The target is ClpS, the ATP-dependent Clp protease adapter protein, from Aphanothecaceae.

Target sequence: MTTEVIEKRSTSSATVRKPAPRYRVLLHNDDFNSMEYVVQTLMQTVAGMTQPQAVDIMMEAHTNGTALVITCALEHAEFYCETLKNHGLTSSIEPDE

Starting nanobody (both chains are numbered sequentially): QVQLVESGGGLVQAGGSLRLSCAASGITSRILFMGWYRQAPGKERELVAGIIISVGITYYADSVKGRFTISRDNAKNTVYLQMNSLKPEDTAVYYCAAALNWSRGPDYWGQGTQVTVSS

This is the structural model for those sequences.
Amino acid sequence: MTTEVIEKRSTSSATVRKPAPRYRVLLHNDDFNSMEYVVQTLMQTVAGMTQPQAVDIMMEAHTNGTALVITCALEHAEFYCETLKNHGLTSSIEPDE
Amino acid sequence: QVQLVESGGGLVQAGGSLRLSCAASGITSRILFMGWYRQAPGKERELVAGIIISVGITYYADSVKGRFTISRDNAKNTVYLQMNSLKPEDTAVYYCAAALNWSRGPDYWGQGTQVTVSS
């Protein structure tokens, strides 16, 4: 039996399937919360967020009204959004299209 | 209720340095944030650097990180922008601004000071 040219198959190509849907977690400014509190809350809510990153996000919301906090899977996005709201901030999620 | 007066602008050669000052007067106890914005011809005004007054935490736009330093004199309600390694791209009118809350944009603006960096 003649085998056609068969390269060794790599299972790594099978792992590059459709990515899971991703969601953007947004933070909206308000005229209530202090800038310091927003920075602290971001660092406490999002694991691994550094102070410079939190400051950047806080300042983007100050400047533009809205800032992207993180892009992640739906369940994590819902958790982050709810946690920010429980701390008195305004947050929403939207699909990462 | 708050007045902001900038000084220190001018003409400088590329690679040079300038130090901007912004003195706040009036009812300054409620200021949460002071910062510097700049507007180049044909461009929108952009935040360059700022400081959260209560804790001294600073912000820098990526374009100026490592070259610009914001600082404050607590006793005088004055913030400074030390601008080093200036590039022609830094040419703009620089505005001091103050925010009383985390609402969209600053509540008070200075009149602006011109910074021109020649090649």

The structures and binding effects described here were computed, and however plausible, they remain unmeasured predictions.

Trial 1 made N101S in CDR3 of the starting nanobody, and the modelled interaction got stronger. The asparagine had only grazed target D31, M35 and H62, whereas the serine rested against D31. A shorter polar side chain may fit more easily beside this acidic loop. The variant became the template, the best design so far and the base for the next trial.

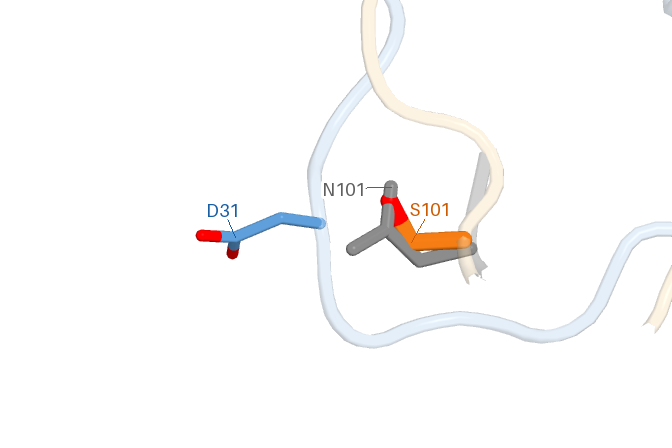
N101S beside target D31, with the old side chain gray, the new one orange and target residues blue. Dashes in these pictures mark polar contacts in a single prediction; the text goes by what most predictions agree on, which may be fewer bonds.

Trial 2, W102E in CDR3, was expected to hurt badly. The tryptophan had sat among target L27, H28, N29, D30, M35, V38, M58, A61 and H62, hydrogen bonding to the M58 backbone and, through its own backbone, to N29. With glutamate, no reliable binding arrangement emerged. A charged group is probably a poor replacement for a large ring in this partly nonpolar pocket.

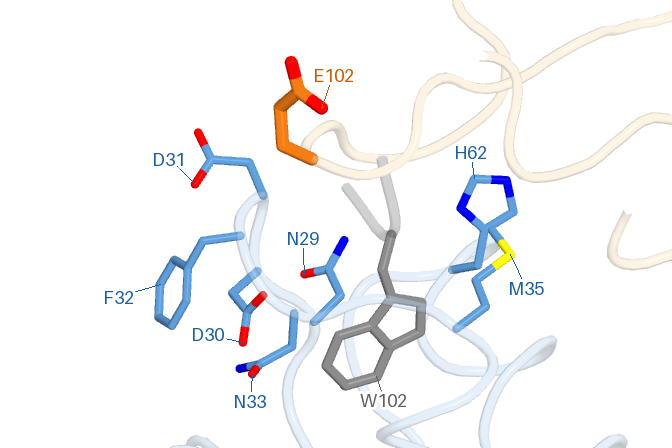
W102E overlaid on the template's pose, near target N29, D30, D31, M35 and H62.

In trial 3, S54Y+Y59W+S103T+G105T made the modelled interaction much weaker. In CDR2, S54 had hydrogen bonded to target E36, and Y59 had lain against target V55, D56 and M59. In CDR3, the backbone of S103 had bonded to target D30 and H62, and that of G105 to H62. Every mutation added bulk, so crowding is possible, but the variant could not be placed with confidence and no single change can be blamed.

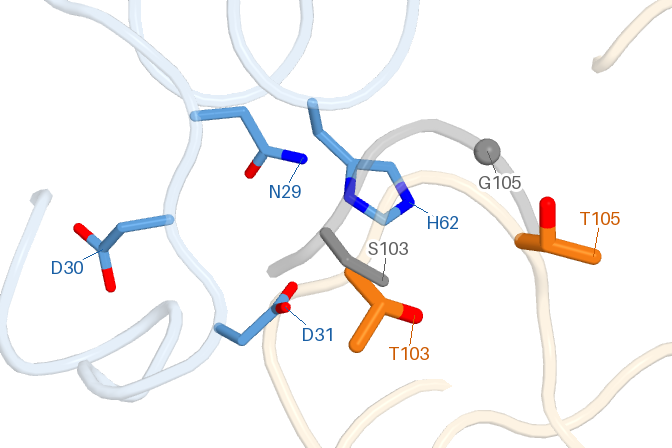
The S103T+G105T portion of the trial, with target N29, D30, D31 and H62.

Trial 4 combined Y59F+S101G+S103D+R104M, and predicted binding weakened sharply. In the template, R104 of CDR3 touched target N64 and hydrogen bonded to the backbone of T63, a bond that a methionine side chain could not supply. S103D also put a negative charge near target D30 and D31. Either might have mattered, as might the lost hydroxyls at 59 and 101, but there was no dependable pose to inspect.

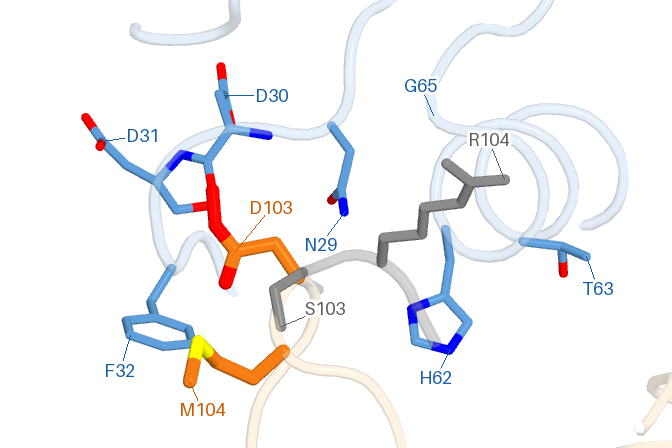
The S103D+R104M portion of the trial, with target N29, D30, D31, H62 and T63.

Trial 5 tested S103R alone, which was expected to hurt. The arginine kept the serine's backbone bonds to target D30 and H62, still touched D31, and added a salt bridge to it. These contacts do not explain the loss, though an exposed salt bridge often gains little over the same charges in water.

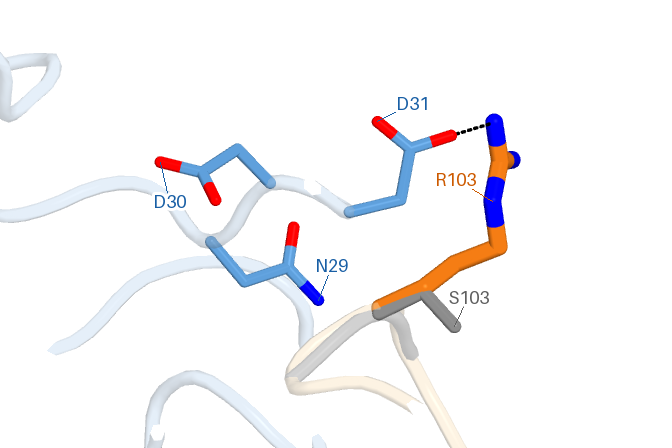
S103R with target N29, D30 and D31.

With W102H in trial 6, the modelled interaction became far weaker, and the complex had no trustworthy pose. Histidine retains an aromatic ring and a hydrogen bond donor, but it is smaller and more polar. It probably could not span the pocket from target L27 to M58 as tryptophan did.

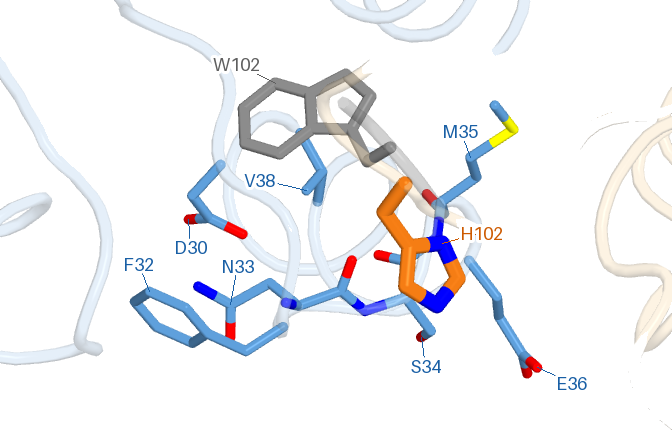
W102H overlaid on the template's pose, near target D30, N33, M35 and V38.

W102L, in trial 7, was also expected to hurt greatly, and left the nanobody's placement uncertain. Leucine is chemically suited to target M35, V38 and M58, but it lacks the broad, flat ring and the NH that can bond to the M58 backbone. Nonpolar character alone was apparently not enough.

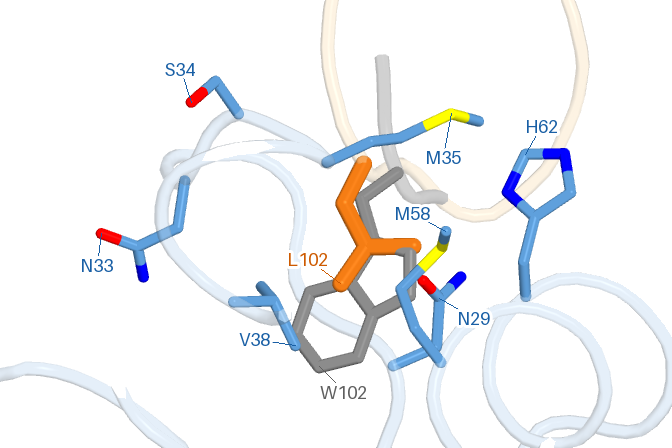
W102L with target N29, M35, V38, M58 and H62.

Trial 8 made L32M in CDR1 and strengthened the modelled interaction. Leucine had scarcely reached target S34 and M35, while methionine packed against both. Its longer, unbranched side chain probably closed a gap where the target's loop runs into a helix. L32M joined the template.

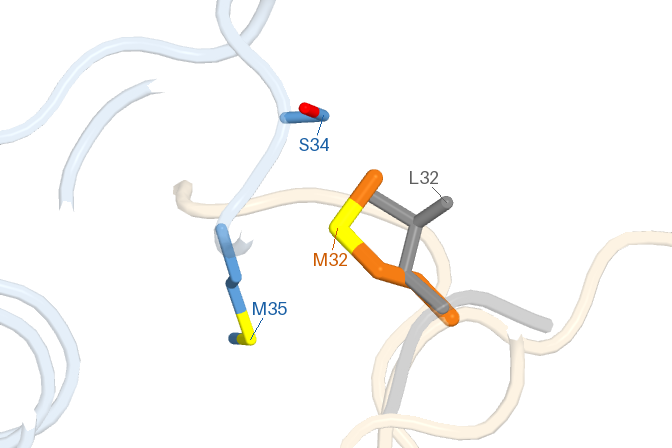
L32M beside target S34 and M35.

In trial 9, R30S in CDR1 left predicted binding about the same. Neither side chain made lasting contact with the target, which is likely why removing the positive charge mattered so little. The template kept R30.

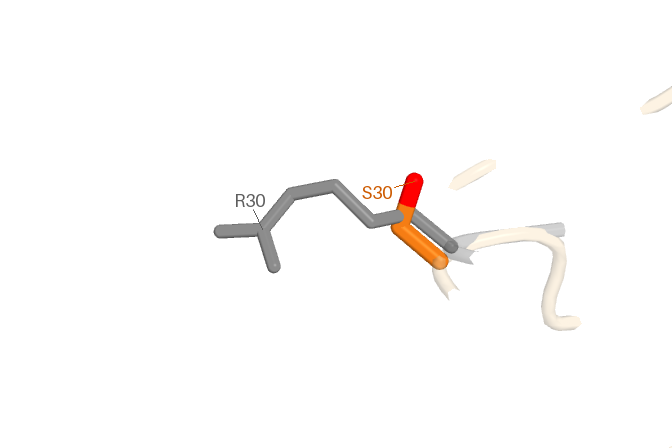
R30S, with no target residue close enough to be drawn.

Trial 10 was W102M, and the modelled interaction was much weaker, with no convincing pose. Methionine is flexible but slender, and presumably could not replace the ring's contacts with target L27, H28, V38 and A61. Like glutamate, histidine and leucine, it is smaller than tryptophan, suggesting that the pocket needs to be filled.

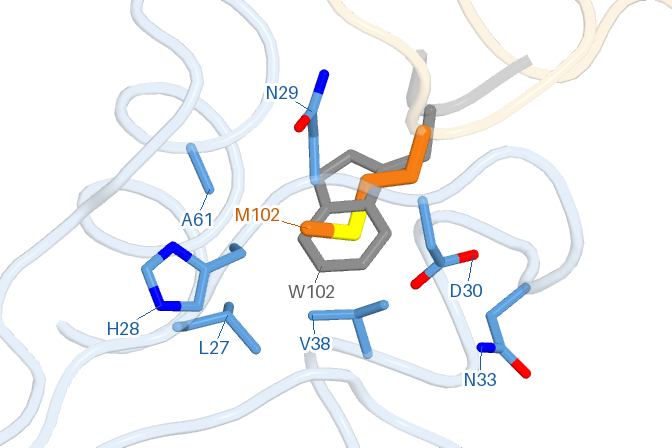
W102M with target L27, H28, N29, D30, V38 and A61.

V55N in CDR2, trial 11, was expected neither to help nor to hurt. Valine and asparagine both leaned on target E36, and the amide gained no hydrogen bond. This contact seemed to tolerate either polarity, and the valine stayed.

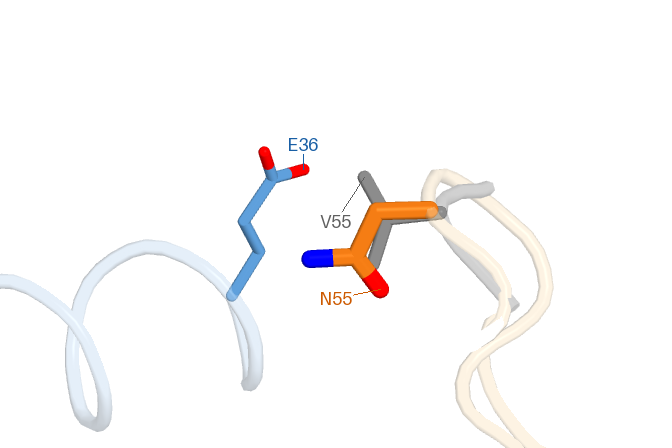
V55N beside target E36.

Trial 12 made A99S in CDR3, with little change in the modelled interaction. Alanine had brushed target M35 and H62, and serine hydrogen bonded to H62. The new bond may only have repaid the cost of taking a hydroxyl out of water. The mutation was not kept at this point.

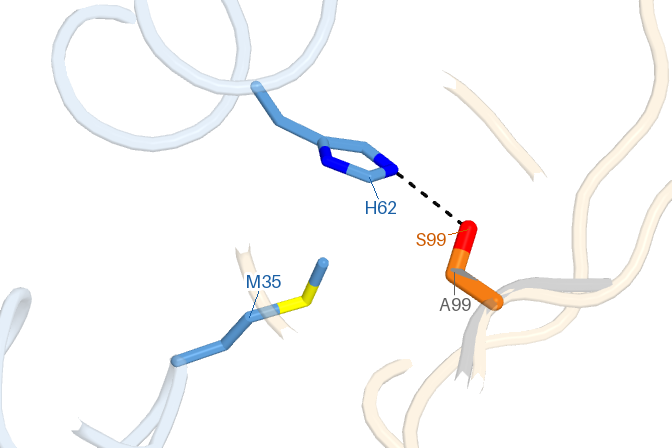
A99S with target M35 and H62.

In trial 13, S54T in CDR2 made no real difference to predicted binding. In this template the serine only skimmed target E36, and the threonine had no consistent target contact. There seemed to be little to lose here, and the template was unchanged.

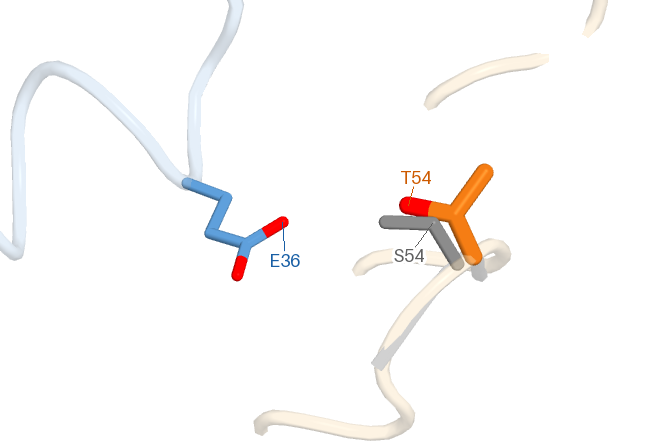
S54T near target E36.

Trial 14 brought together F33L+A99S+S103R+R104D, and the modelled interaction got stronger. In CDR1, L33 packed against target M35 and M59 as phenylalanine had. S99 hydrogen bonded to target H62. R103 kept the backbone bond to target D30, lost the one to H62, lay along N29 to D31 and formed a salt bridge with D31. D104 gave up the arginine's contact with target N64 for a hydrogen bond to N29 and a backbone-to-backbone bond with H62. The backbone of W102 also switched partners, from target N29 to H62.

Alone, S103R had been unfavorable and A99S neutral. One inference is that R103 fits better once its neighbor is no longer positive, but R104D was never tested separately, so the gain belongs to the set. All four mutations entered the template.

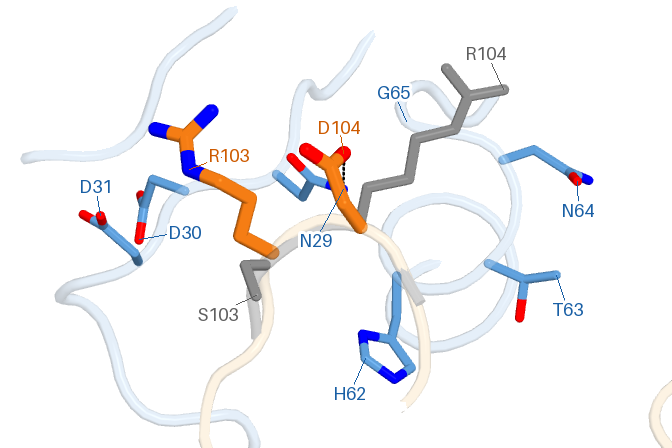
The S103R+R104D portion of the trial, with target N29, D30, D31, H62 and N64.

G105I in CDR3, trial 15, was expected to hurt severely and yielded no credible pose. The glycine's backbone had bonded to that of target H62. A branched side chain may crowd this close approach or prevent a backbone shape that glycine allows, which would also fit trial 3, where G105T was among the mutations.

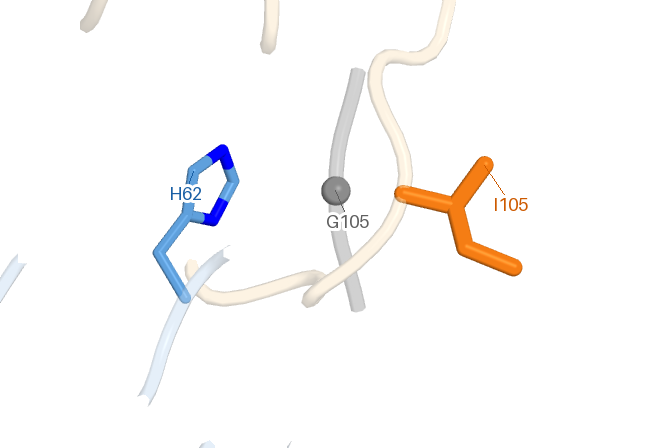
G105I overlaid on the template's pose, beside target H62.

Trial 16 made S54K, and the modelled interaction held about level. Despite its opposite charge, lysine formed no salt bridge with target E36 and touched it as lightly as serine had. Nearby, binder I52 gained contact with E36, to no clear benefit. The template kept S54.

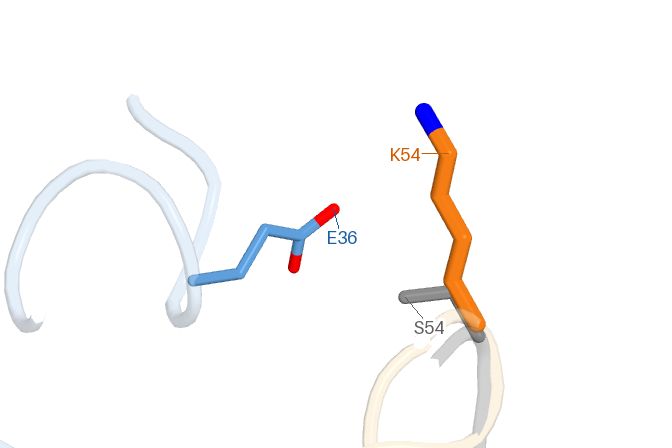
S54K near target E36.

Reversing an earlier mutation with L33F in trial 17 had no appreciable predicted effect. Both residues packed against target M35 and M59, so this methionine patch appeared to accept either an aliphatic or an aromatic partner. F33L was therefore unlikely to have driven the gain in trial 14. The template retained L33.

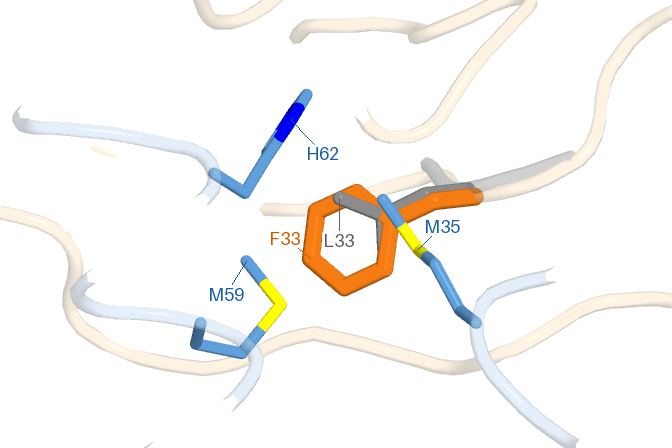
L33F with target M35, M59 and H62.

In trial 18, M32E+S99A+S101N+D104T greatly weakened the modelled interaction. The mutations put a charge where M32 had packed on target S34 and M35, removed the hydroxyl that bonded to H62, undid the favorable N101S beside D31, and replaced the aspartate that bonded to N29. Without a reliable pose or separate tests on this template, their shares of the loss remained unknown.

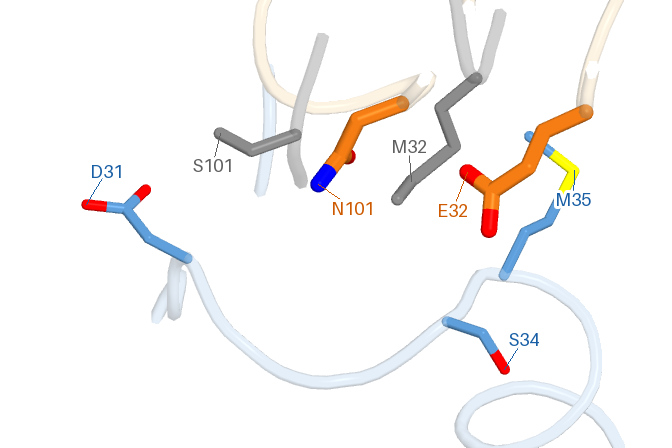
The M32E+S101N portion of the trial, with target D31, S34 and M35.

The best design overall was the template from trial 14, carrying L32M+F33L+A99S+N101S+S103R+R104D. Its interface was modelled with confidence, and it was predicted to bind far better than the starting nanobody.

Final sequence: QVQLVESGGGLVQAGGSLRLSCAASGITSRIMLMGWYRQAPGKERELVAGIIISVGITYYADSVKGRFTISRDNAKNTVYLQMNSLKPEDTAVYYCAASLSWRDGPDYWGQGTQVTVSS

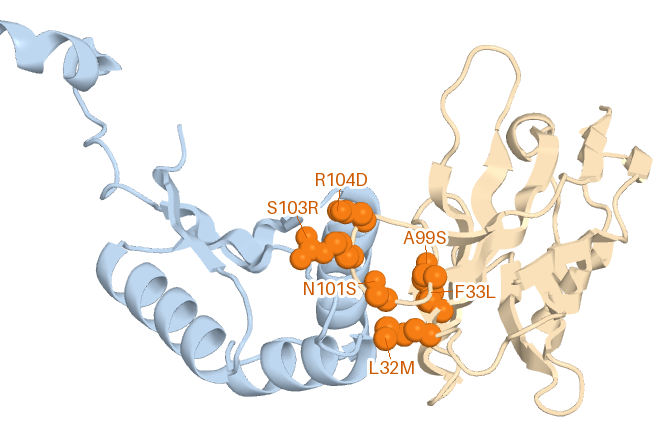
The final complex, with the target pale blue, the binder pale orange and side chains that differ from the start as orange spheres.

Above all, the predictions favored tryptophan at binder position 102, filling the pocket lined by target L27, M35, V38, M58, A61 and H62. Around it, they favored a CDR3 whose backbone bonded to target D30 and H62, with serine at 101 and glycine at 105. Arginine at 103, facing target D31, was favored only in the set that included aspartate at 104. Target M35 and M59 suited nonpolar partners: methionine at binder 32 and either leucine or phenylalanine at 33. Binder I52, I57 and Y59 supplied further packing against the target's helices, though none was tested alone.

Binder positions 30, 54 and 55 tolerated the single changes tried without gain, and 99 accepted alanine or serine. The predictions argued against smaller residues at 102, branched bulk at 105, and adding an arginine at 103 while 104 was still arginine. An extra hydrogen bond or salt bridge was not, by itself, a sign of stronger predicted binding.